# Interface mutations in a minibinder against a Gordonia jinhuaensis protein

The starting design was a 74-residue minibinder, with a short strand and two helices, directed at a DUF2505 domain-containing protein from Gordonia jinhuaensis. All structures and binding changes were predicted by computer, not measured in the laboratory.

Target sequence: MPIADYWRVLRTSSYWTDLAAGMPTPTSVEEVDIDDGIVDVTLVHTIPEANLPSVVTKIRPGDLLITRTISWRNAVGSLDGEFTATVQGAPASAEGTATVHNSGEGSVEELSGKASVGIPFLGSKIEAMIVENLDELFDSEARVTDEWYTEHRSELAG

Starting binder: SPGLDFVLRQTPDADRERNRRRIRWLRSVEADIRRLERLKAEDPERREAYARAIDILKDAREYVREKIEAYERQ

Predicted complex (target, then binder):
């Protein structure tokens, strides 16, 4: 979708609740704050212990709660985002920026950031696992968003 | 750890790029297992901490191998 339509999607509060419901893991919307030029969102993902790989459960038994913050700004010619992700009860986080630019009849999104894990001997390999899972999350969100746009497109135009 | 920088793009080649990253990650895990096995042999005082780290890294190795194998089956 063009970035103008993408911005309209991001400014629609029901998009965020529908996105959360469509995610492959239990996801709740803790906060949505929508202004003319800024959208601020806080999401919490809950991953049941049964769905976690043994790498994670050997380090931290129990369910995993991931809090994400996303702040989007319409910057004329691009959409610019800032994000954080933290894990409850673990020394693991990610942070960075996102950009969305028009490309042909659609758009391209790029995330750039840093994953950090403060665990002896293992940190760099768990950081790589975080990046792998962020990539999959980004893919899932993009697919849900494209499907949502297709289904609600006429409402955004009106 | 000083952290791991990343760039992720939504492109037609994203699946192939993701799999290349997994292959590099797998080689890095394998190298760390070898390094920690050596350190464990050289430092009996920390043997249990190294053994625990190695056990978890072997699980990480299998995790990433499954991701690579799943891609190759597509």
């Amino acid at each position: 979708m063009p970035i103008a339509d993408y911005w309209r999607v991001l400014r629609t509060s029901s998009y965020w609740t529908d996105l959360a419901a469509g995610m492959p893991t239990p996801t709740s919307v803790e906060e949505v704050d929508i202004d003319d030029g800024i959208v601020d969102v806080t999401l919490v993902h809950t991953i049941p212990e049964a769905n976690l790989p043994s790498v994670v459960t050997k380090i931290r038994p129990g369910d995993l709660l991931i809090t994400r913050t996303i702040s989007w700004r319409n910057a004329v010619g691009s959409l610019d985002g800032e994000f954080t992700a933290t894990v409850q009860g673990a020394p693991a986080s990610a942070e960075g920026t996102a950009t969305v630019h028009n490309s042909g009849e659609g758009s391209v999104e790029e995330l750039s950031g840093k994953a950090s894990v403060g665990i002896p001997f293992l940190g760099s390999k768990i950081e790589a696992m975080i990046v792998e899972n962020l990539d999959e999350l980004f893919d899932s969100e993009a697919r849900v968003t494209d499907e949502w746009y297709t289904e609600h497109r006429s409402e955004l135009a009106g | 750890s000083p952290g791991l920088d990343f760039v992720l793009r939504q492109t037609p080649d994203a699946d192939r790029e993701r799999n290349r990253r997994r292959i590099r990650w797998l080689r890095s895990v394998e190298a760390d297992i070898r390094r920690l096995e050596r350190l464990k042999a050289e430092d009996p005082e920390r043997r249990e901490a190294y053994a625990r780290a190695i056990d978890i890294l072997k699980d990480a190795r299998e995790y990433v191998r499954e991701k690579i194998e799943a891609y190759e089956r597509q």

The binder's strand paired with the target strand spanning E109 to A115, turning binder L4, F6 and L8 toward the target helix bearing V131 and L134. The first binder helix ran past target K125, E132 and D135, while the second lay against target V55, K58, F121 and L122. Each mutant was built on and compared with the reference, meaning the best design up to that point.

## 1. A60->L

Predicted binding was stronger with A60->L, in the binder's second helix. Alanine had touched only target V55, whereas leucine also reached target K125. The longer side chain probably filled space between the two target helices, where lysine's hydrocarbon stem offers a nonpolar surface. This mutant became the reference.

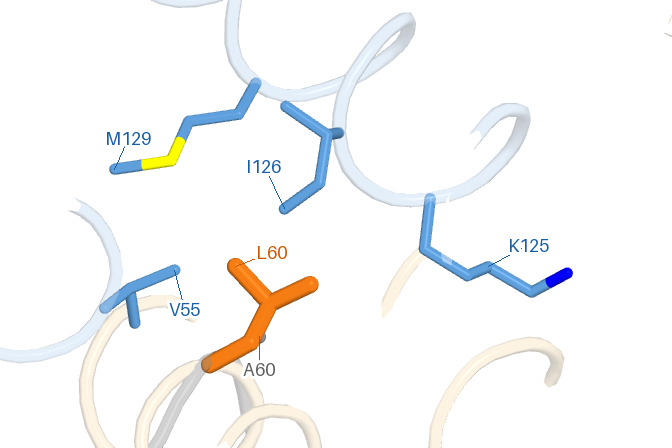
A60->L near target V55, K125, I126 and M129, with the old side chain gray, the new one orange and target residues blue. Here and below, any dashes link polar atoms that lie close in one sampled model; the text counts only contacts that most of the models share.

## 2. Q10->N and D59->S

Together, Q10->N and D59->S left predicted binding essentially unchanged. In the loop after the binder's strand, asparagine kept the backbone pairing with target E109 and added contact with target V108. In the second helix, serine gave up a hydrogen bond to target S54 and replaced the salt bridge to target K58 with a hydrogen bond. Neither mutation was retained.

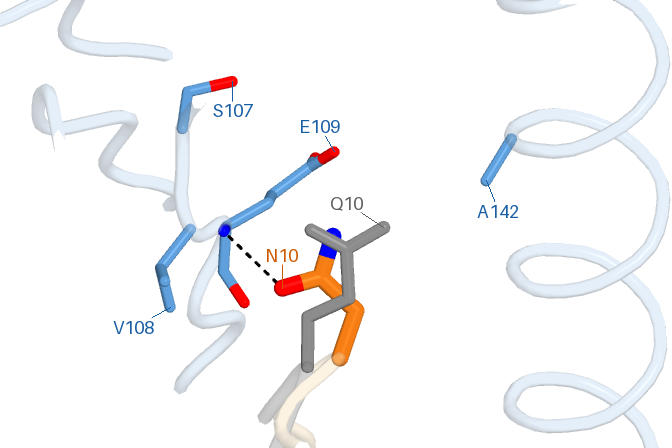
Q10->N beside target S107, V108, E109 and A142.

## 3. A49->P

The A49->P mutant ranked level with the reference. Both alanine and proline only grazed target F121, so this second-helix position seemed peripheral. Proline can disrupt a helix but carried no evident cost here. Alanine stayed.

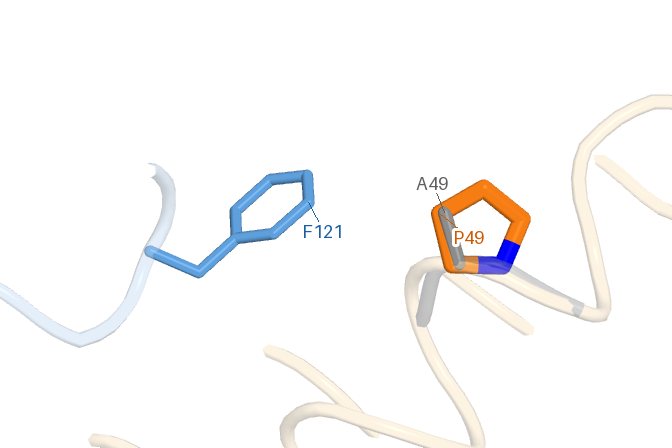
A49->P beside target F121.

## 4. Y63->L and K67->N

Combining Y63->L and K67->N made little difference in silico. In the binder's second helix, leucine still touched target P53 but lost tyrosine's contact with target M129 and hydrogen bond to target N133. Asparagine lost lysine's salt bridge to target E136. These interactions appeared dispensable, and the reference stood.

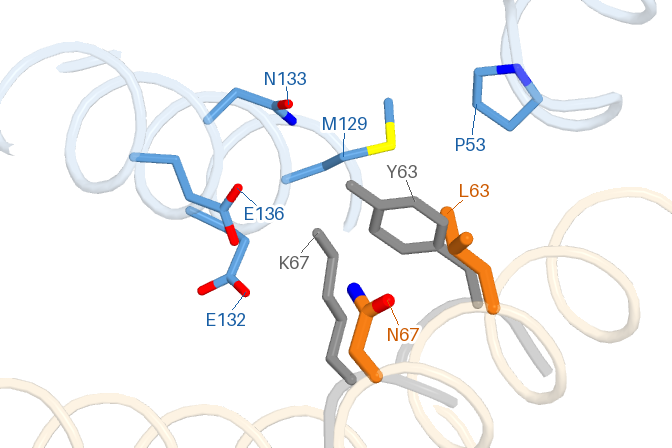
Y63->L and K67->N near target P53, M129, E132, N133 and E136.

## 5. V7->T

V7->T had no appreciable effect on predicted binding. Threonine has valine's branched shape, which suits strands, and it rested against target E110 as valine had. The position evidently accepted a hydroxyl group, but the mutation was not kept.

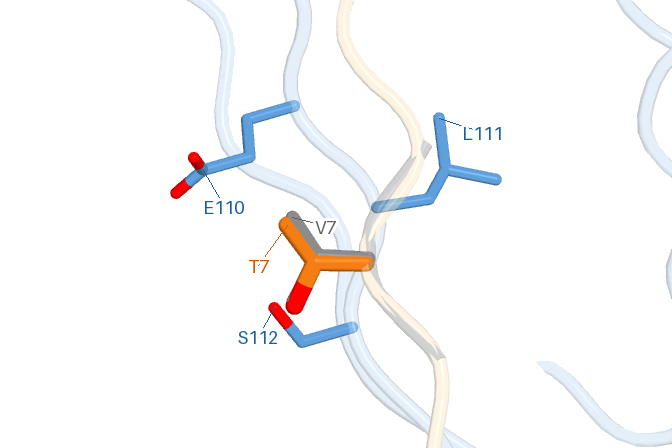
V7->T beside target E110, L111 and S112.

## 6. F6->V and R52->N

With F6->V and R52->N, the binder was less likely to bind, by the model. Its F6 had nestled among target F83, V131 and L134 while pairing with the backbone of target G113. Valine lost these interactions, and the nearby salt bridges from binder D5 and R9 disappeared. In the second helix, asparagine lost arginine's hydrogen bond to the target K58 backbone. The strand was the likelier source of the decline, although the effects were not separated. Both mutations were discarded.

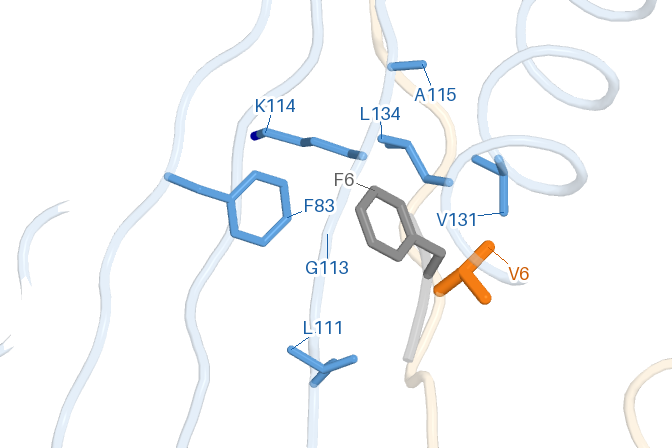
F6->V among target F83, L111, G113, V131 and L134.

## 7. F6->L

On its own, F6->L was predicted to diminish binding. Leucine merely brushed target L111 and S112, and the pairing with target G113 was lost. Binder D5, V7 and R9 also lost their contacts with the target strand. Hydrophobicity alone was thus insufficient, suggesting that phenylalanine's size and flat shape helped seat the whole strand. F6 was retained.

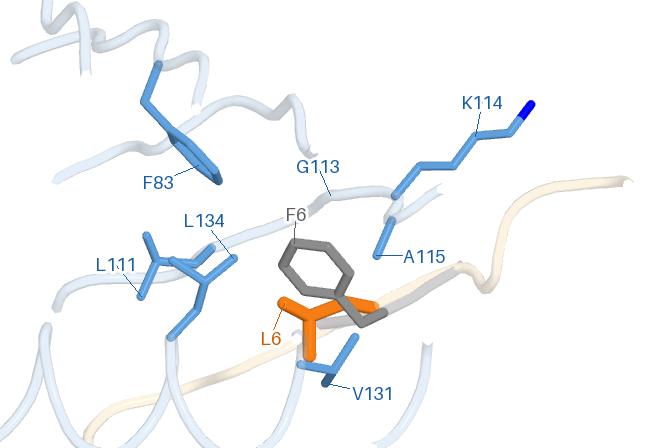
F6->L among target F83, L111, G113, V131 and L134.

## 8. L36->V and I56->S

The mutant carrying L36->V and I56->S ranked worse and was set aside. In the first helix, valine no longer reached target F121. In the second, serine lost isoleucine's close fit against target K58, I59 and L122, and binder Y50 and A53 lost contacts with target F121 and L122, respectively. Reduced nonpolar coverage of this patch probably explained the result, though neither mutation could be blamed alone.

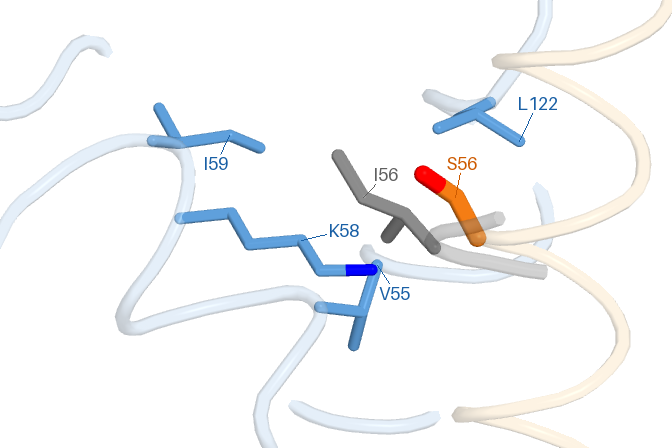
I56->S near target V55, K58, I59 and L122.

## 9. I56->V

Predicted binding held steady after I56->V. Valine preserved the nonpolar contacts with target I59 and L122, while target K58 lost touch with this position and with binder R52. Covering the hydrophobic residues therefore seemed to matter more than reaching the lysine. The reference kept isoleucine.

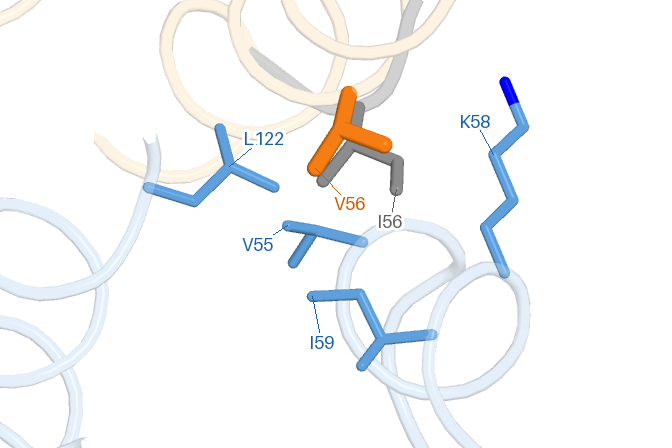
I56->V near target V55, K58, I59 and L122.

## 10. R18->L and W25->H

The first-helix pair R18->L and W25->H outperformed the reference in silico. Leucine gave up arginine's salt bridges to target D135 and D139 and lay against target E132 and D135. Histidine preserved tryptophan's contacts, including the hydrogen bond to the target K125 backbone, and added one to target E132. Binder R22 meanwhile switched its salt bridge from target E132 to E136, and binder R21 lost its own to E132.

A smaller ring with an additional polar nitrogen may have suited this acidic surface, and removing an arginine may have eased crowding of positive charges. The individual contributions remained unknown. Both mutations joined L60 in the new reference.

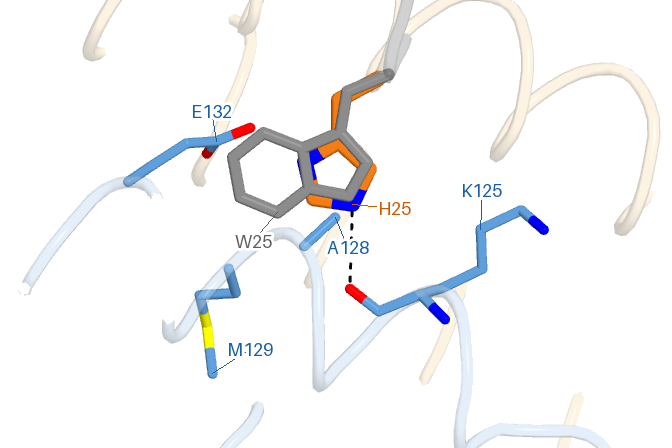
W25->H against target K125, A128, M129 and E132.

## 11. L57->I

By the model, L57->I was about as likely to bind as the reference. Isoleucine maintained the second helix's contact with target L122 but no longer touched target K125. The hydrophobic contact apparently sufficed, and the mutation was not adopted.

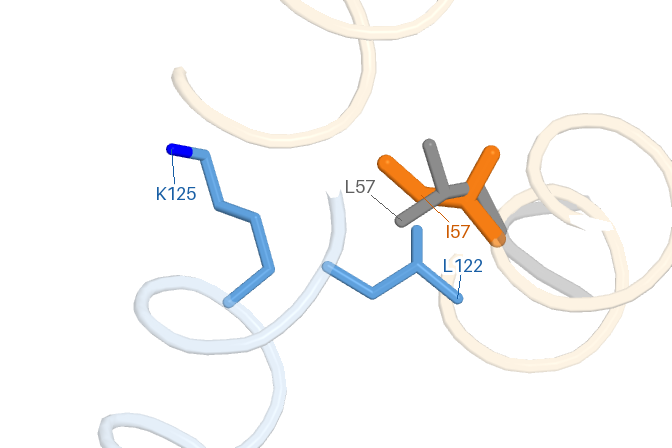
L57->I beside target L122 and K125.

## 12. R9->M

R9->M neither raised nor lowered the ranking appreciably. Methionine lay against target E110 but could not form arginine's salt bridge, suggesting that this charge pair on the strand contributed little. The reference was unchanged.

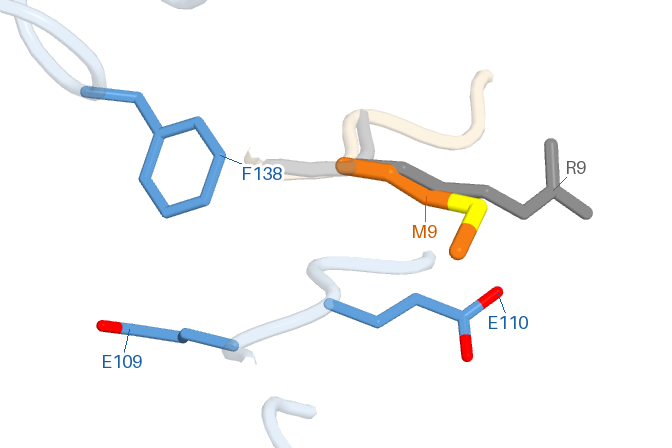
R9->M near target E109, E110 and F138.

## 13. D5->F and F6->W

Predicted binding was weaker when D5->F accompanied F6->W. Phenylalanine at binder position 5 touched target K114 but forfeited the salt bridge. Tryptophan kept the contacts of F6, reached target L111 and hydrogen-bonded to target D135. However, binder V7, L8 and Q10 lost contact with target E110, L134 and F138, respectively. The larger ring may have displaced the strand, or the lost charge pair may have mattered. Neither mutation was carried forward.

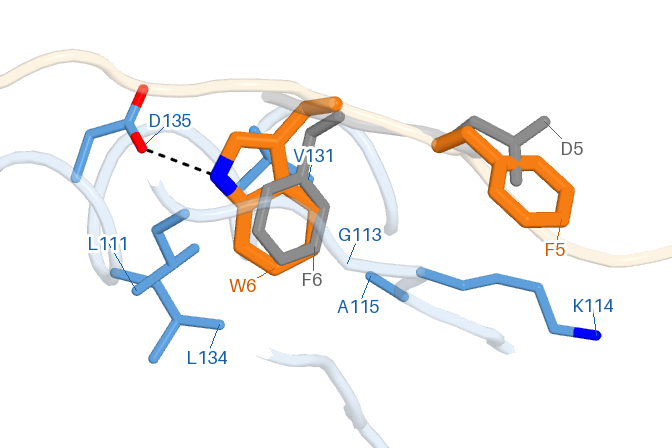
D5->F and F6->W near target L111, K114, V131, L134 and D135.

## 14. D59->L

The D59->L mutant performed much like the reference in silico. Leucine stayed against target S54, V55 and K58 without aspartate's hydrogen bond or salt bridge, and binder D55 also lost its bridge to target K58. As the earlier serine had suggested, this position did not seem to need a charge. Aspartate remained.

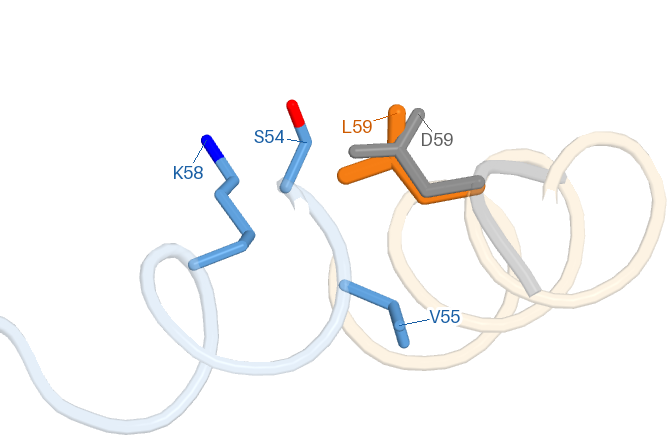
D59->L beside target S54, V55 and K58.

## 15. F6->L and D59->N

F6->L combined with D59->N ranked far worse and was rejected. Leucine this time kept the backbone pairing with target G113 and touched target V131, but missed target F83 and L134. Binder D5, V7 and L8 also lost contacts. Asparagine retained the hydrogen bond to target S54 but not the salt bridge to target K58. The earlier single mutants pointed to F6->L as the main cause, though the contacts did not explain the larger drop.

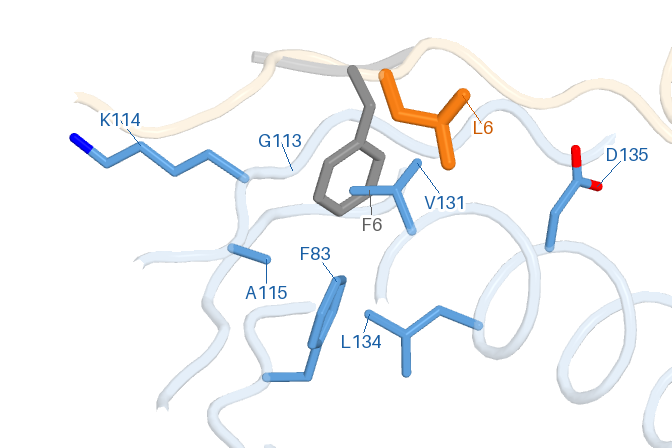
F6->L among target F83, G113, V131 and L134.

## 16. V29->I

Predicted binding was similar with V29->I. Like valine, isoleucine touched only target K125 from the binder's first helix, so its extra carbon found no new partner. Valine was kept.

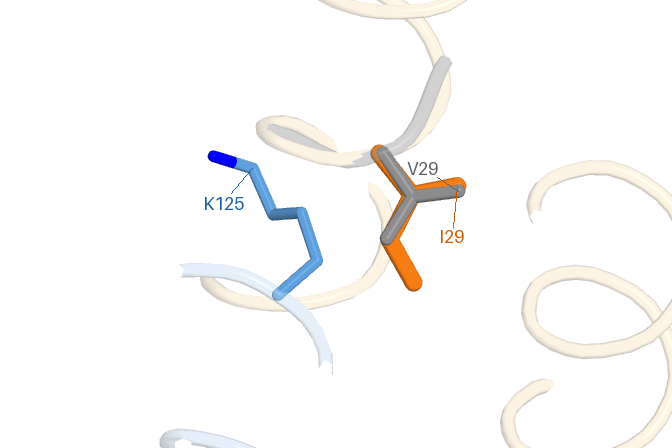
V29->I beside target K125.

## 17. L4->W and L57->I

The combination of L4->W and L57->I underperformed in silico. Tryptophan kept the strand's pairing with target A115 and its contacts with target E127, A128 and V131, adding target S124. Isoleucine again lost target K125, and binder Q10 lost a hydrogen bond to the target E109 backbone. Because L57->I alone had been neutral, tryptophan was the probable cause, perhaps through bulk that shifted the strand. Both mutations were dropped.

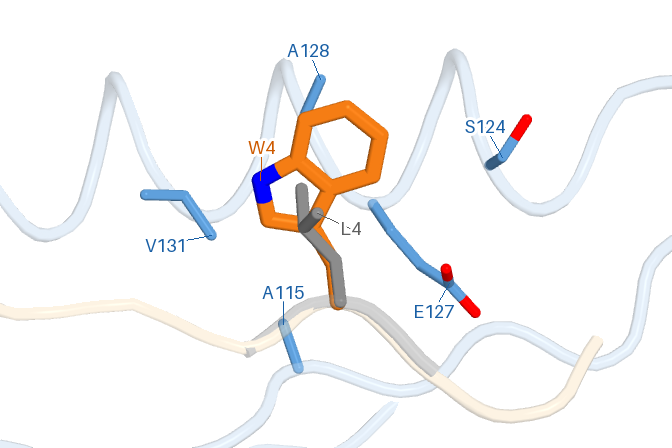
L4->W near target A115, S124, E127, A128 and V131.

## The final design and the target's preferences

The best design was the tenth mutant, carrying R18->L, W25->H and A60->L. It ranked far better than the starting binder, and its predicted interface was confident.

Final binder: SPGLDFVLRQTPDADRELNRRRIRHLRSVEADIRRLERLKAEDPERREAYARAIDILKDLREYVREKIEAYERQ

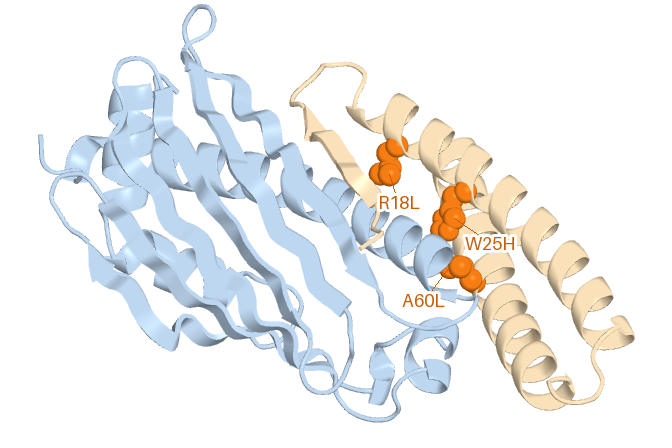
The final complex, with the target pale blue, the binder pale orange and the side chains that differ from the start as orange spheres.

The predictions favored a binder strand paired with target E109 to A115 and anchored by phenylalanine at position 6, among target F83, V131 and L134. Leucines at binder positions 4 and 8 flanked it, although position 8 was never varied. The second helix was best served by medium-sized hydrophobic side chains: leucine at 60 toward target V55 and K125, isoleucine or valine at 56 toward target I59 and L122, and leucine or isoleucine at 57. Along the acidic target helix, binder L18 and H25 were favored as a pair.

The salt bridges from binder positions 9, 59 and 67 appeared optional. The predictions argued against smaller aliphatic residues at binder position 6 and against trimming positions 36 and 56 together to valine and serine. With less certainty, they also disfavored tryptophan at position 4 or 6, where added contacts accompanied weaker predicted binding.